Side-chain swaps in a nanobody against a Prevotella YD repeat protein

Target, a YD repeat-containing protein from an unclassified Prevotella (possibly a single domain of it): MRKVVFSILLLMSLSANAQQRQISYVETSSSGSWYHVYDTNGKKITTLAQQSVGELIGWSAEIIVTKSGSWYKILDPQGKTLKTMSEQTLGTVISVSGNTFTSRSGNWISIYDKTGRKISSRPAN

Starting nanobody: QVQLQESGGGLVQAGGSLRLSCAVSGIIFPIYDTYWYRQAPGKQRELVAIITGGGSTDYADSAKGRFTISRDNTKNTVYLQMDNLKPEDTAVYYCNAQDRVSLYWGQGTQVTVSS

Structure prediction before any mutation:
């Protein structure tokens, strides 16, 4: 019984160390100038300046999407830029979920991974 | 004090090439995303190319296939190689560096492409 408990705790520890910190919520400061990013334990992961990253569009547990001018940024939970993509390519980002985001361009709905690769598309209803 | 200094602009004939440089000091250069913007007379400033701290690149449609952004972390310098230049590439080119909280601009370098 002691060996089984130790093995389970070790496996859970190794699994936890392999996962990135996940976003619980993003708090916009009262002035709108700052985005404070919190993990699922309520600890601050990082702070983003609106002046630098742009307007907050949305987030998931895994990524943050912002927009500055005609360019979207896809950020990791630490605020590191994973990809930028033009509004001309994407249209309007309408949803952020998991490691993907969804955009609408004309009559098309497309899903992209966090590296900007299109993984599916379909006609809008 | 943070300084971004562009160089390598000038006058070139259409079809020619130029290499722009942006030397950066006063920041921890490898963690910053670096950008080239340009502004032609009477037009809005537009993004031309980006290289992230992690090395991922992206380009405006007008630059794809002709321009290449790169960086040298040992020299704290970002480059824009511009090939097959066209008169419509004539603009002031600006270097920009950003991280999650800070944003810095260079003062610009003129590129003029004659027909």
């Amino acid at each position: 019984m002691r060996k089984v408990v130790f093995s389970i705790l070790l496996l859970m520890s190794l699994s936890a160390n392999a996962q990135q910190r996940q976003i619980s919520y993003v708090e916009t400061s009262s002035s709108g100038s700052w985005y404070h990013v919190y993990d699922t334990n309520g600890k601050k992961i990082t702070t983003l300046a609106q002046q630098s990253v742009g307007e907050l569009i949305g987030w998931s547990a895994e990524i943050i999407v912002t927009k500055s001018g005609s360019w979207y940024k896809i950020l990791d939970p630490q605020g590191k830029t994973l990809k930028t993509m033009s509004e001309q390519t994407l249209g309007t980002v309408i949803s952020v979920s998991g490691n993907t985001f969804t955009s609408r361009s004309g009559n098309w709905i497309s899903i992209y991974d966090k590296t900007g690769r299109k993984i599916s598309s379909r006609p809008a209803n | 004090q943070v300084q971004l200094q562009e160089s390598g602009g000038g006058l070139v004939q259409a079809g020619g090439s130029l290499r722009l440089s942006c030397a950066v000091s006063g920041i921890i250069f490898p963690i910053y995303d670096t950008y080239w913007y340009r502004q032609a007379p009477g037009k809005q400033r537009e993004l031309v190319a980006i290289i992230t701290g992690g090395g991922s690149t992206d380009y405006a449609d007008s630059a794809k296939g002709r321009f290449t952004i790169s960086r040298d972390n040992t020299k704290n310098t970002v480059y824009l190689q511009m090939d097959n230049l066209k008169p419509e590439d004539t603009a002031v080119y600006y270097c920009n560096a950003q991280d999650r909280v800070s944003l810095y601009w260079g003062q610009g370098t003129q590129v003029t492409v004659s027909s």

The site comprised target strand residues Trp34, Thr46 to Ala49, Trp71, Lys73 and Leu82 to Thr84, the Gln78 to Thr81 loop, and helical Gln51 to Val53 and Gln88. Numbering is sequential along each chain, without an antibody scheme. All structures and outcomes were computed, and none was measured at the bench. Each mutant was made from and compared with the current lead, initially the starting nanobody. Swaps always refer to the nanobody.

G53T/V101L changed CDR2 Gly53, which had no steady contact, and CDR3 Val101, which rested on target Trp34. The mutant came out ahead in the prediction and became the current lead. Thr53 grazed target Lys80, Leu101 lay against target Thr47, and nanobody Leu103 gained contact with target Gln51. The longer leucine may have settled CDR3 differently, though neither swap was tested alone.

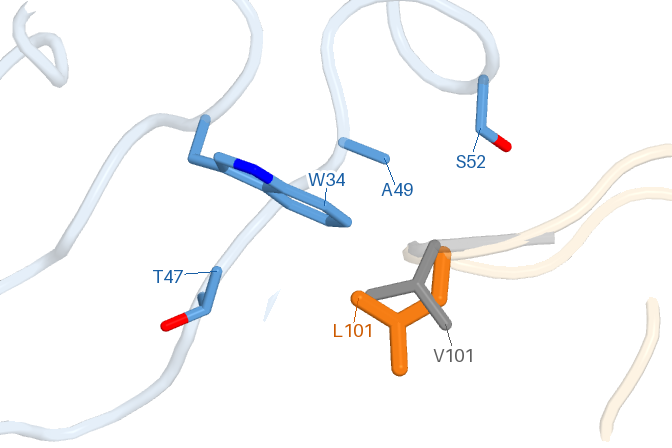
V101L near target Trp34, Thr47, Ala49 and Ser52, with the old side chain gray, the new one orange and target residues blue. Dashes in these pictures mark polar contacts in a single prediction; the text counts only contacts that most of the models share.

I50T replaced a CDR2 isoleucine that leaned on target Thr84. The prediction put this mutant ahead, and it was carried forward. Thr50 kept the same contact, so the gain had no obvious source. A smaller, polar side chain may sit more comfortably beside the target's threonine.

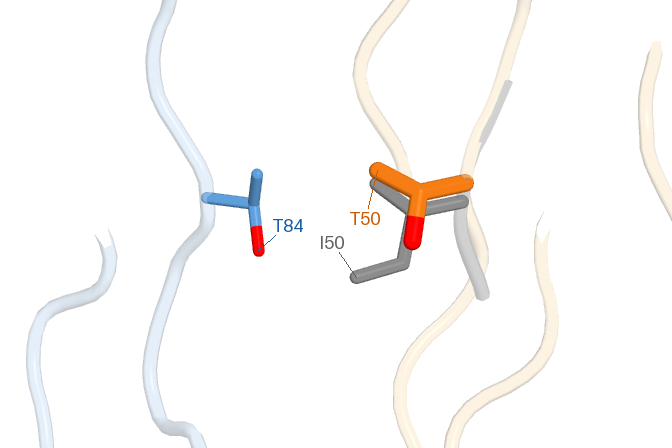
I50T beside target Thr84.

S56W/D58S altered CDR2 at Ser56, which brushed target Leu82 and Lys83, and Asp58, which lay against target Lys83 and Thr84 and formed a salt bridge with the lysine. It came out far behind in the prediction. No reliable binding position emerged, perhaps because of the lost charge pair, the bulky tryptophan or both.

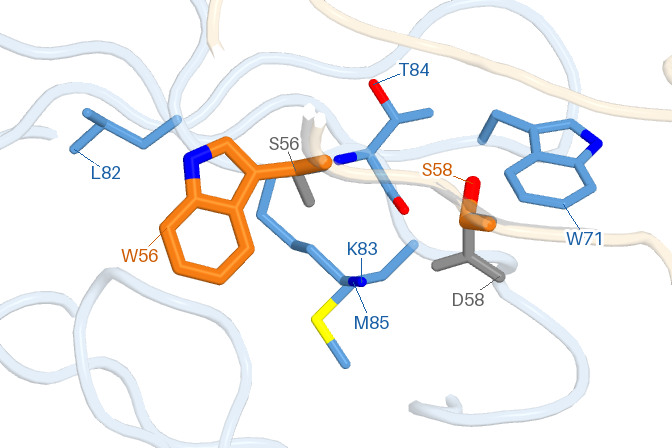
S56W/D58S laid onto the earlier pose, near target Trp71 and Leu82 to Met85.

D99Y replaced CDR3 Asp99, whose backbone hydrogen-bonded to target Ser52. The prediction placed it far behind, with no dependable docking. A backbone bond does not explain a side-chain preference, but aspartate may have helped shape the loop.

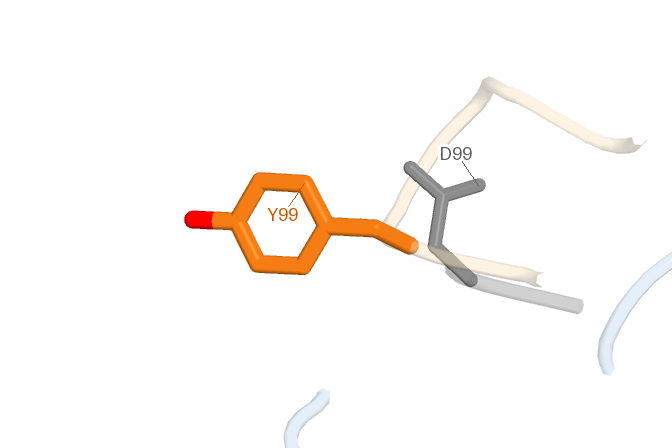
D99Y, with no target residue close enough to draw.

R100L changed CDR3 Arg100, which hydrogen-bonded to target Thr46 and the Thr47 backbone, lay along target Leu48, and paired backbone to backbone with target Ala49. This mutant fell far behind in the prediction. Leu100 kept the Leu48 and Ala49 contacts but lost the bonds to the threonines, suggesting that a greasy side chain could not replace a long one with a charged tip.

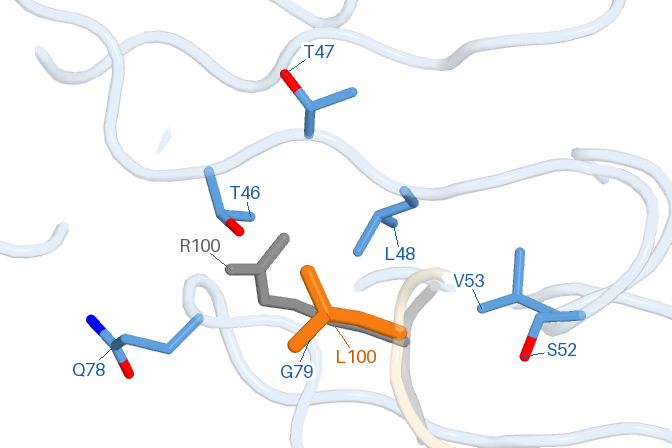
R100L near target Thr46 to Leu48, Gln78 and Gly79.

L103I reshaped the CDR3 leucine resting on target Gln51. The prediction came out about level, and the current lead kept Leu103. Isoleucine only skimmed that glutamine, so a snug fit there seemed to matter little.

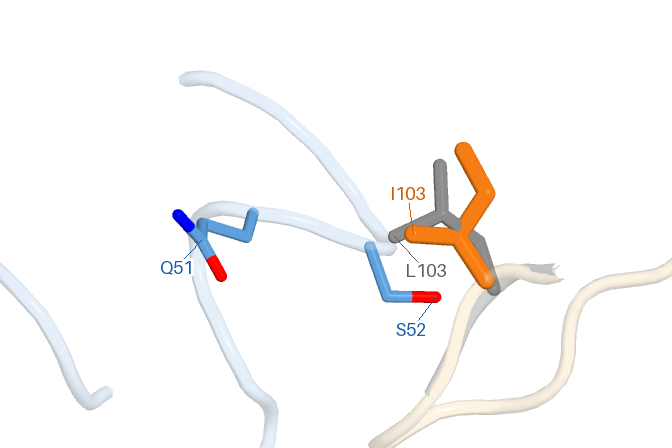
L103I beside target Gln51 and Ser52.

Y35R/T53I swapped CDR1 Tyr35, hydrogen-bonded to target Lys73, and CDR2 Thr53, which grazed target Lys80. The pair came out far behind in the prediction. Its placement was uncertain. Arginine beside the target's lysine could have brought like charges together, although the isoleucine may also have contributed.

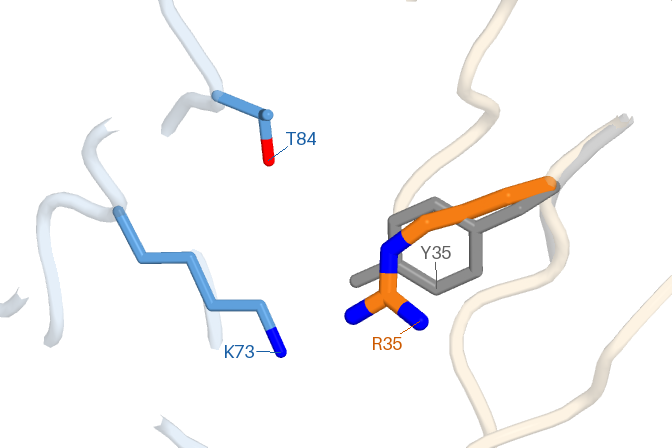
Y35R laid onto the earlier pose, near target Lys73 and Thr84.

T57H/L101Y changed CDR2 Thr57, whose backbone bonded to target Lys83, and CDR3 Leu101, by then only lightly touching target Trp34, Thr47, Ala49, Gln51 and Ser52. In the prediction it came out behind. His57 kept the backbone bond and Tyr101 pressed on target Thr47, but nanobody Arg100 lost its bond to that threonine's backbone. The ring may have nudged its neighbour aside, though histidine's share was unknown.

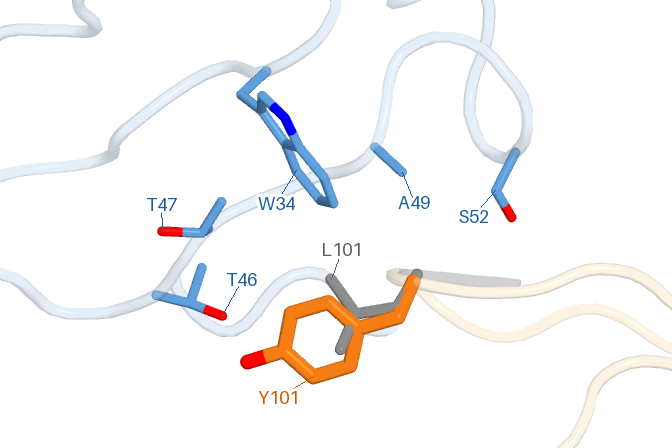
L101Y near target Trp34, Thr46, Thr47, Ala49 and Ser52.

R100K returned to the arginine that ran along target Thr46 to Ala49. The prediction was essentially unchanged, and Arg100 stayed. Lysine kept the contacts with target Thr46, Leu48 and Ala49, and bonded to the backbone of target Gln78 instead of Thr47. Set against the leucine result, this suggested that length and positive charge were what counted.

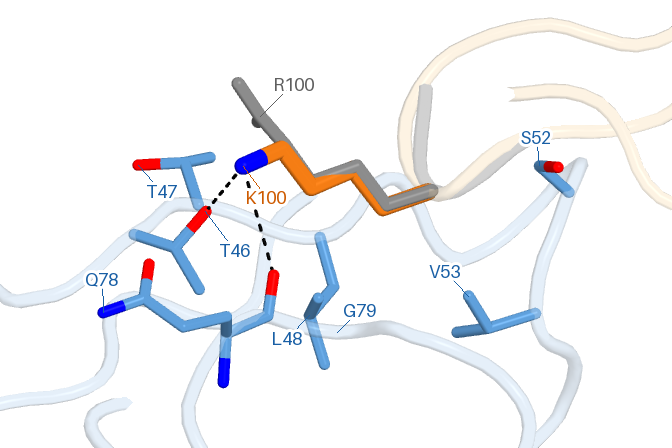
R100K near target Thr46 to Leu48, Gln78 and Gly79.

T34I/T50I changed CDR1 Thr34, which had no steady contact, and Thr50, which lay against target Thr84. The mutant came out behind in the prediction. Neither position changed its contacts, leaving the cause unclear, but the result agreed with the earlier preference for threonine at nanobody position 50.

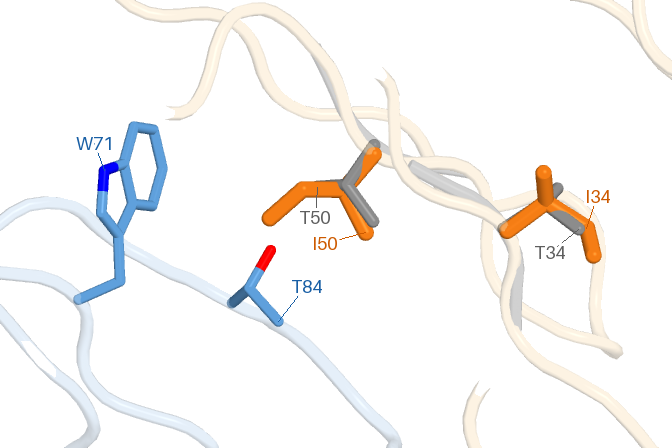
T34I/T50I near target Trp71 and Thr84.

D33E/L103F enlarged CDR1 Asp33, hydrogen-bonded to target Thr81, and Leu103, which rested on target Gln51. The prediction left it behind the current lead. Glu33 kept its bond, leaned on target Thr81 and reached target Lys73 for a salt bridge, while Phe103 covered target Gln51 and Ser52. However, nanobody Asp58 lost its salt bridge to target Lys83 and its packing on Thr84. The local gains may have come at the expense of CDR2.

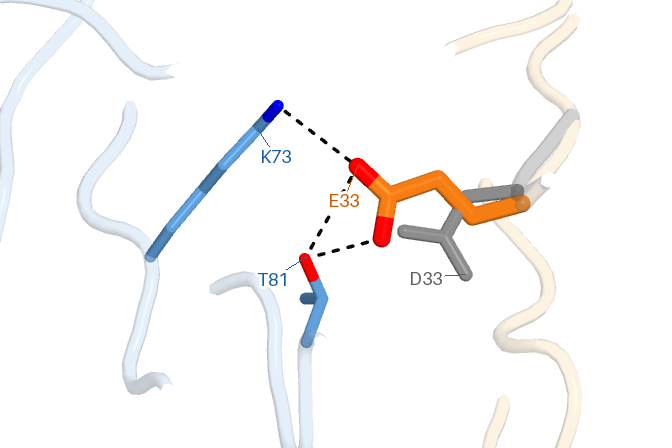
D33E near target Lys73 and Thr81.

D58N removed the charge from the aspartate that lay against target Lys83 and Thr84 and paired with the lysine. Far behind was where it came out in the prediction. No trustworthy complex was found. Since asparagine is almost the same size, the negative charge was probably what this position needed.

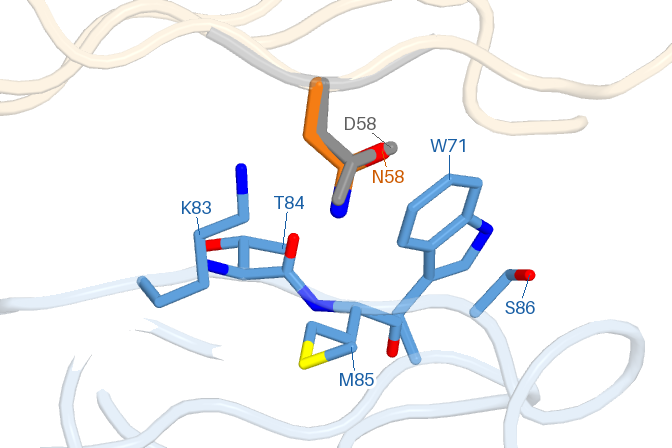
D58N laid onto the earlier pose, near target Trp71 and Lys83 to Ser86.

Q98E put a charge on CDR3 Gln98, which hydrogen-bonded to target Lys73. It landed far behind in the prediction, without a settled binding position. An acid facing a lysine looks attractive, and the contacts did not explain the loss. Burying a charge, or losing the amide's ability to donate hydrogen bonds, may have been costly.

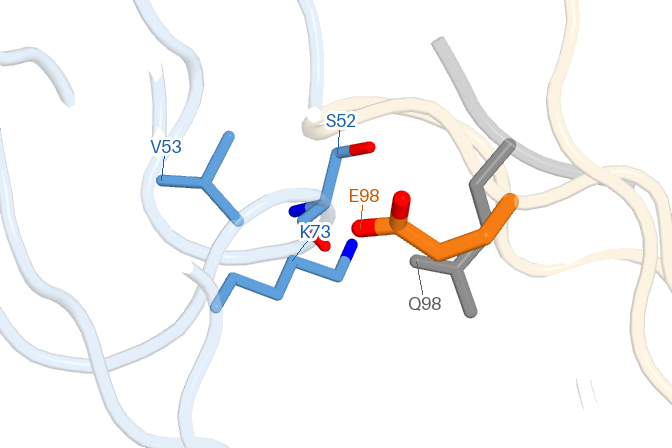
Q98E laid onto the earlier pose, near target Ser52, Val53 and Lys73.

D33G/Y35W replaced CDR1 Asp33 and Tyr35, bonded to target Thr81 and Lys73 respectively. The prediction had this mutant far behind. It could not be placed with confidence. Glycine has no side chain and tryptophan lacks tyrosine's hydroxyl, so either swap could have undone a polar anchor.

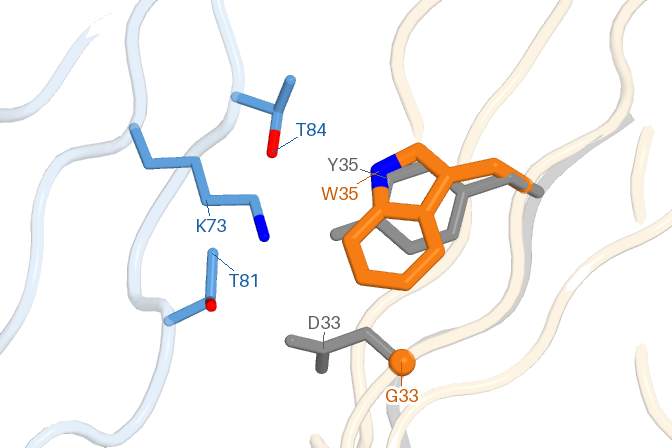
D33G/Y35W laid onto the earlier pose, near target Lys73, Thr81 and Thr84.

T50H/R100W put rings in place of Thr50, on target Thr84, and Arg100, along target Thr46 to Ala49. It came out far behind in the prediction. His50 added a hydrogen bond to target Thr84. Trp100 kept the contacts with target Thr46, Leu48 and Ala49 and reached Gly79, but lost the Thr47 backbone bond. The missing positive charge would fit the other results at position 100, though histidine could share the blame.

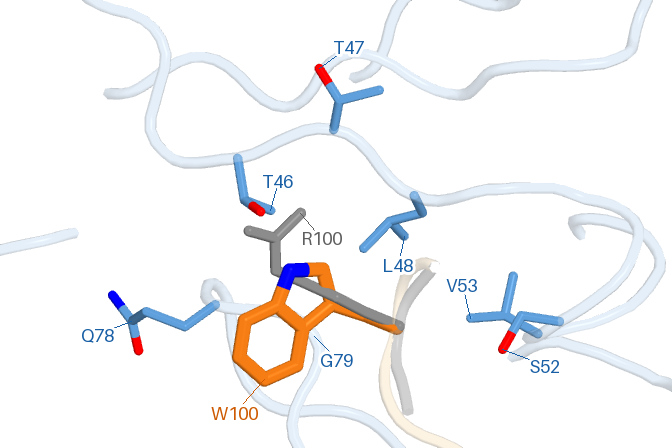
R100W near target Thr46 to Leu48, Gln78 and Gly79.

D33E/Y35V again changed the CDR1 partners of target Thr81 and Lys73. This pair trailed behind in the prediction. Glu33 contacted both target residues as before, and nanobody Arg100 reached target Gly79, but Val35 made no steady contact. Nanobody Asp61, Gln98 and Leu103 lost their holds on target Gln88, Lys73 and Gln51, respectively. The new salt bridge apparently could not make up for this wider loosening.

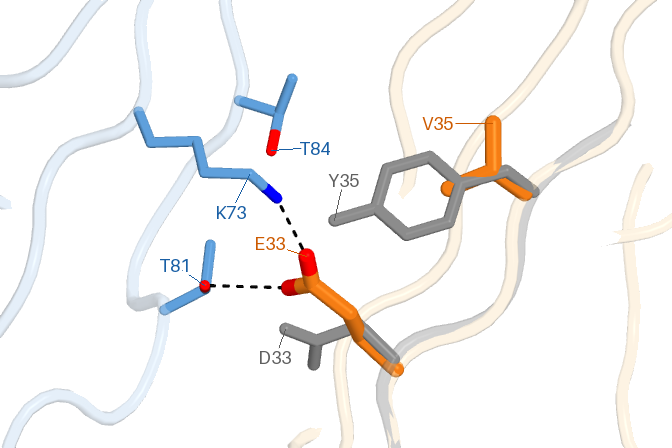
D33E/Y35V near target Lys73, Thr81 and Thr84.

T52N/S102R changed CDR2 Thr52, which leaned on target Thr81, and CDR3 Ser102, whose backbone bonded to target Ser52. The mutant came out ahead in the prediction and took over as the current lead. Asn52 hydrogen-bonded to the backbone of target Thr81, while Arg102 kept the existing backbone bond. The new amide bond was a plausible reason, but the swaps were not separated.

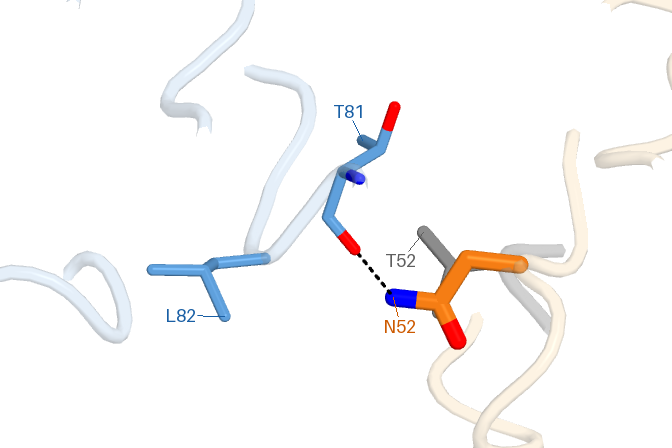
T52N beside target Thr81 and Leu82.

T50I/R102S restored the starting residues in place of Thr50, on target Thr84, and Arg102, backbone-bonded to target Ser52. The prediction dropped it far behind. Ile50 touched target Trp71 as well as Thr84, Ser102 kept the backbone bond, and nanobody Thr57 gained one to target Lys83. Nanobody Asp58, however, lost its packing and salt bridge with target Lys83 and its bond to the Thr84 backbone. Isoleucine may have displaced this anchor, though losing the arginine could also have mattered.

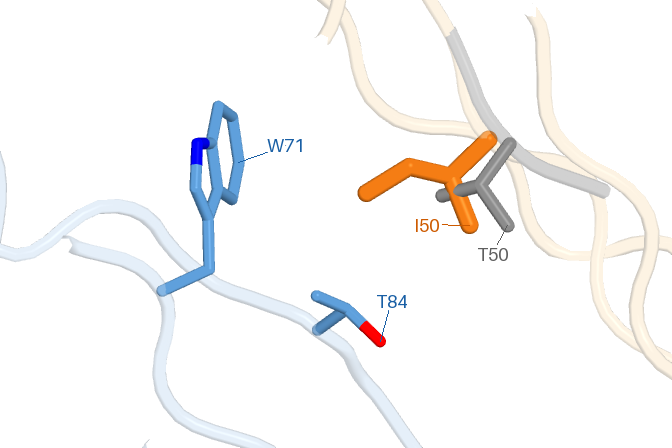
T50I near target Trp71 and Thr84.

The best design overall carried I50T/T52N/G53T/V101L/S102R. It came out far ahead of the starting nanobody in the prediction, with a confidently modelled interface.

Final nanobody: QVQLQESGGGLVQAGGSLRLSCAVSGIIFPIYDTYWYRQAPGKQRELVATINTGGSTDYADSAKGRFTISRDNTKNTVYLQMDNLKPEDTAVYYCNAQDRLRLYWGQGTQVTVSS

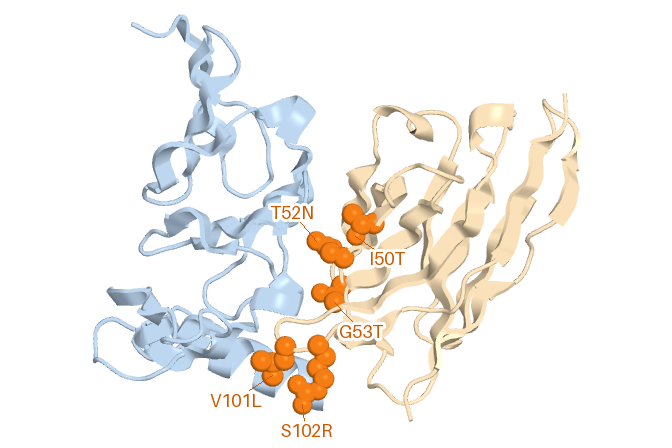
The whole final complex, with the target pale blue, the nanobody pale orange and side chains differing from the start as orange spheres.

The predictions favored a largely polar grip on this target. Its Lys83 called for a negative charge at nanobody position 58, and its Thr46 to Ala49 strand for a long, positive arginine or lysine at 100. Target Lys73 was best served by neutral partners, nanobody Tyr35 and Gln98. Target Thr81 was held by nanobody Asp33 and Asn52, Thr84 by a small, polar threonine at nanobody position 50, and Trp71 by framework Leu47. In CDR3, Asp99 and Arg102 offered their backbones to target Ser52, Leu101 covered target Thr47, and leucine or isoleucine served at 103.

The predictions argued against neutralizing nanobody position 58 or 100, charging 98, putting tyrosine at 99 or returning isoleucine to 50. Every mutant that introduced an aromatic ring or replaced nanobody Tyr35 also fell behind, although most carried a second swap. Extra contacts did not help the prediction when the established polar anchors loosened.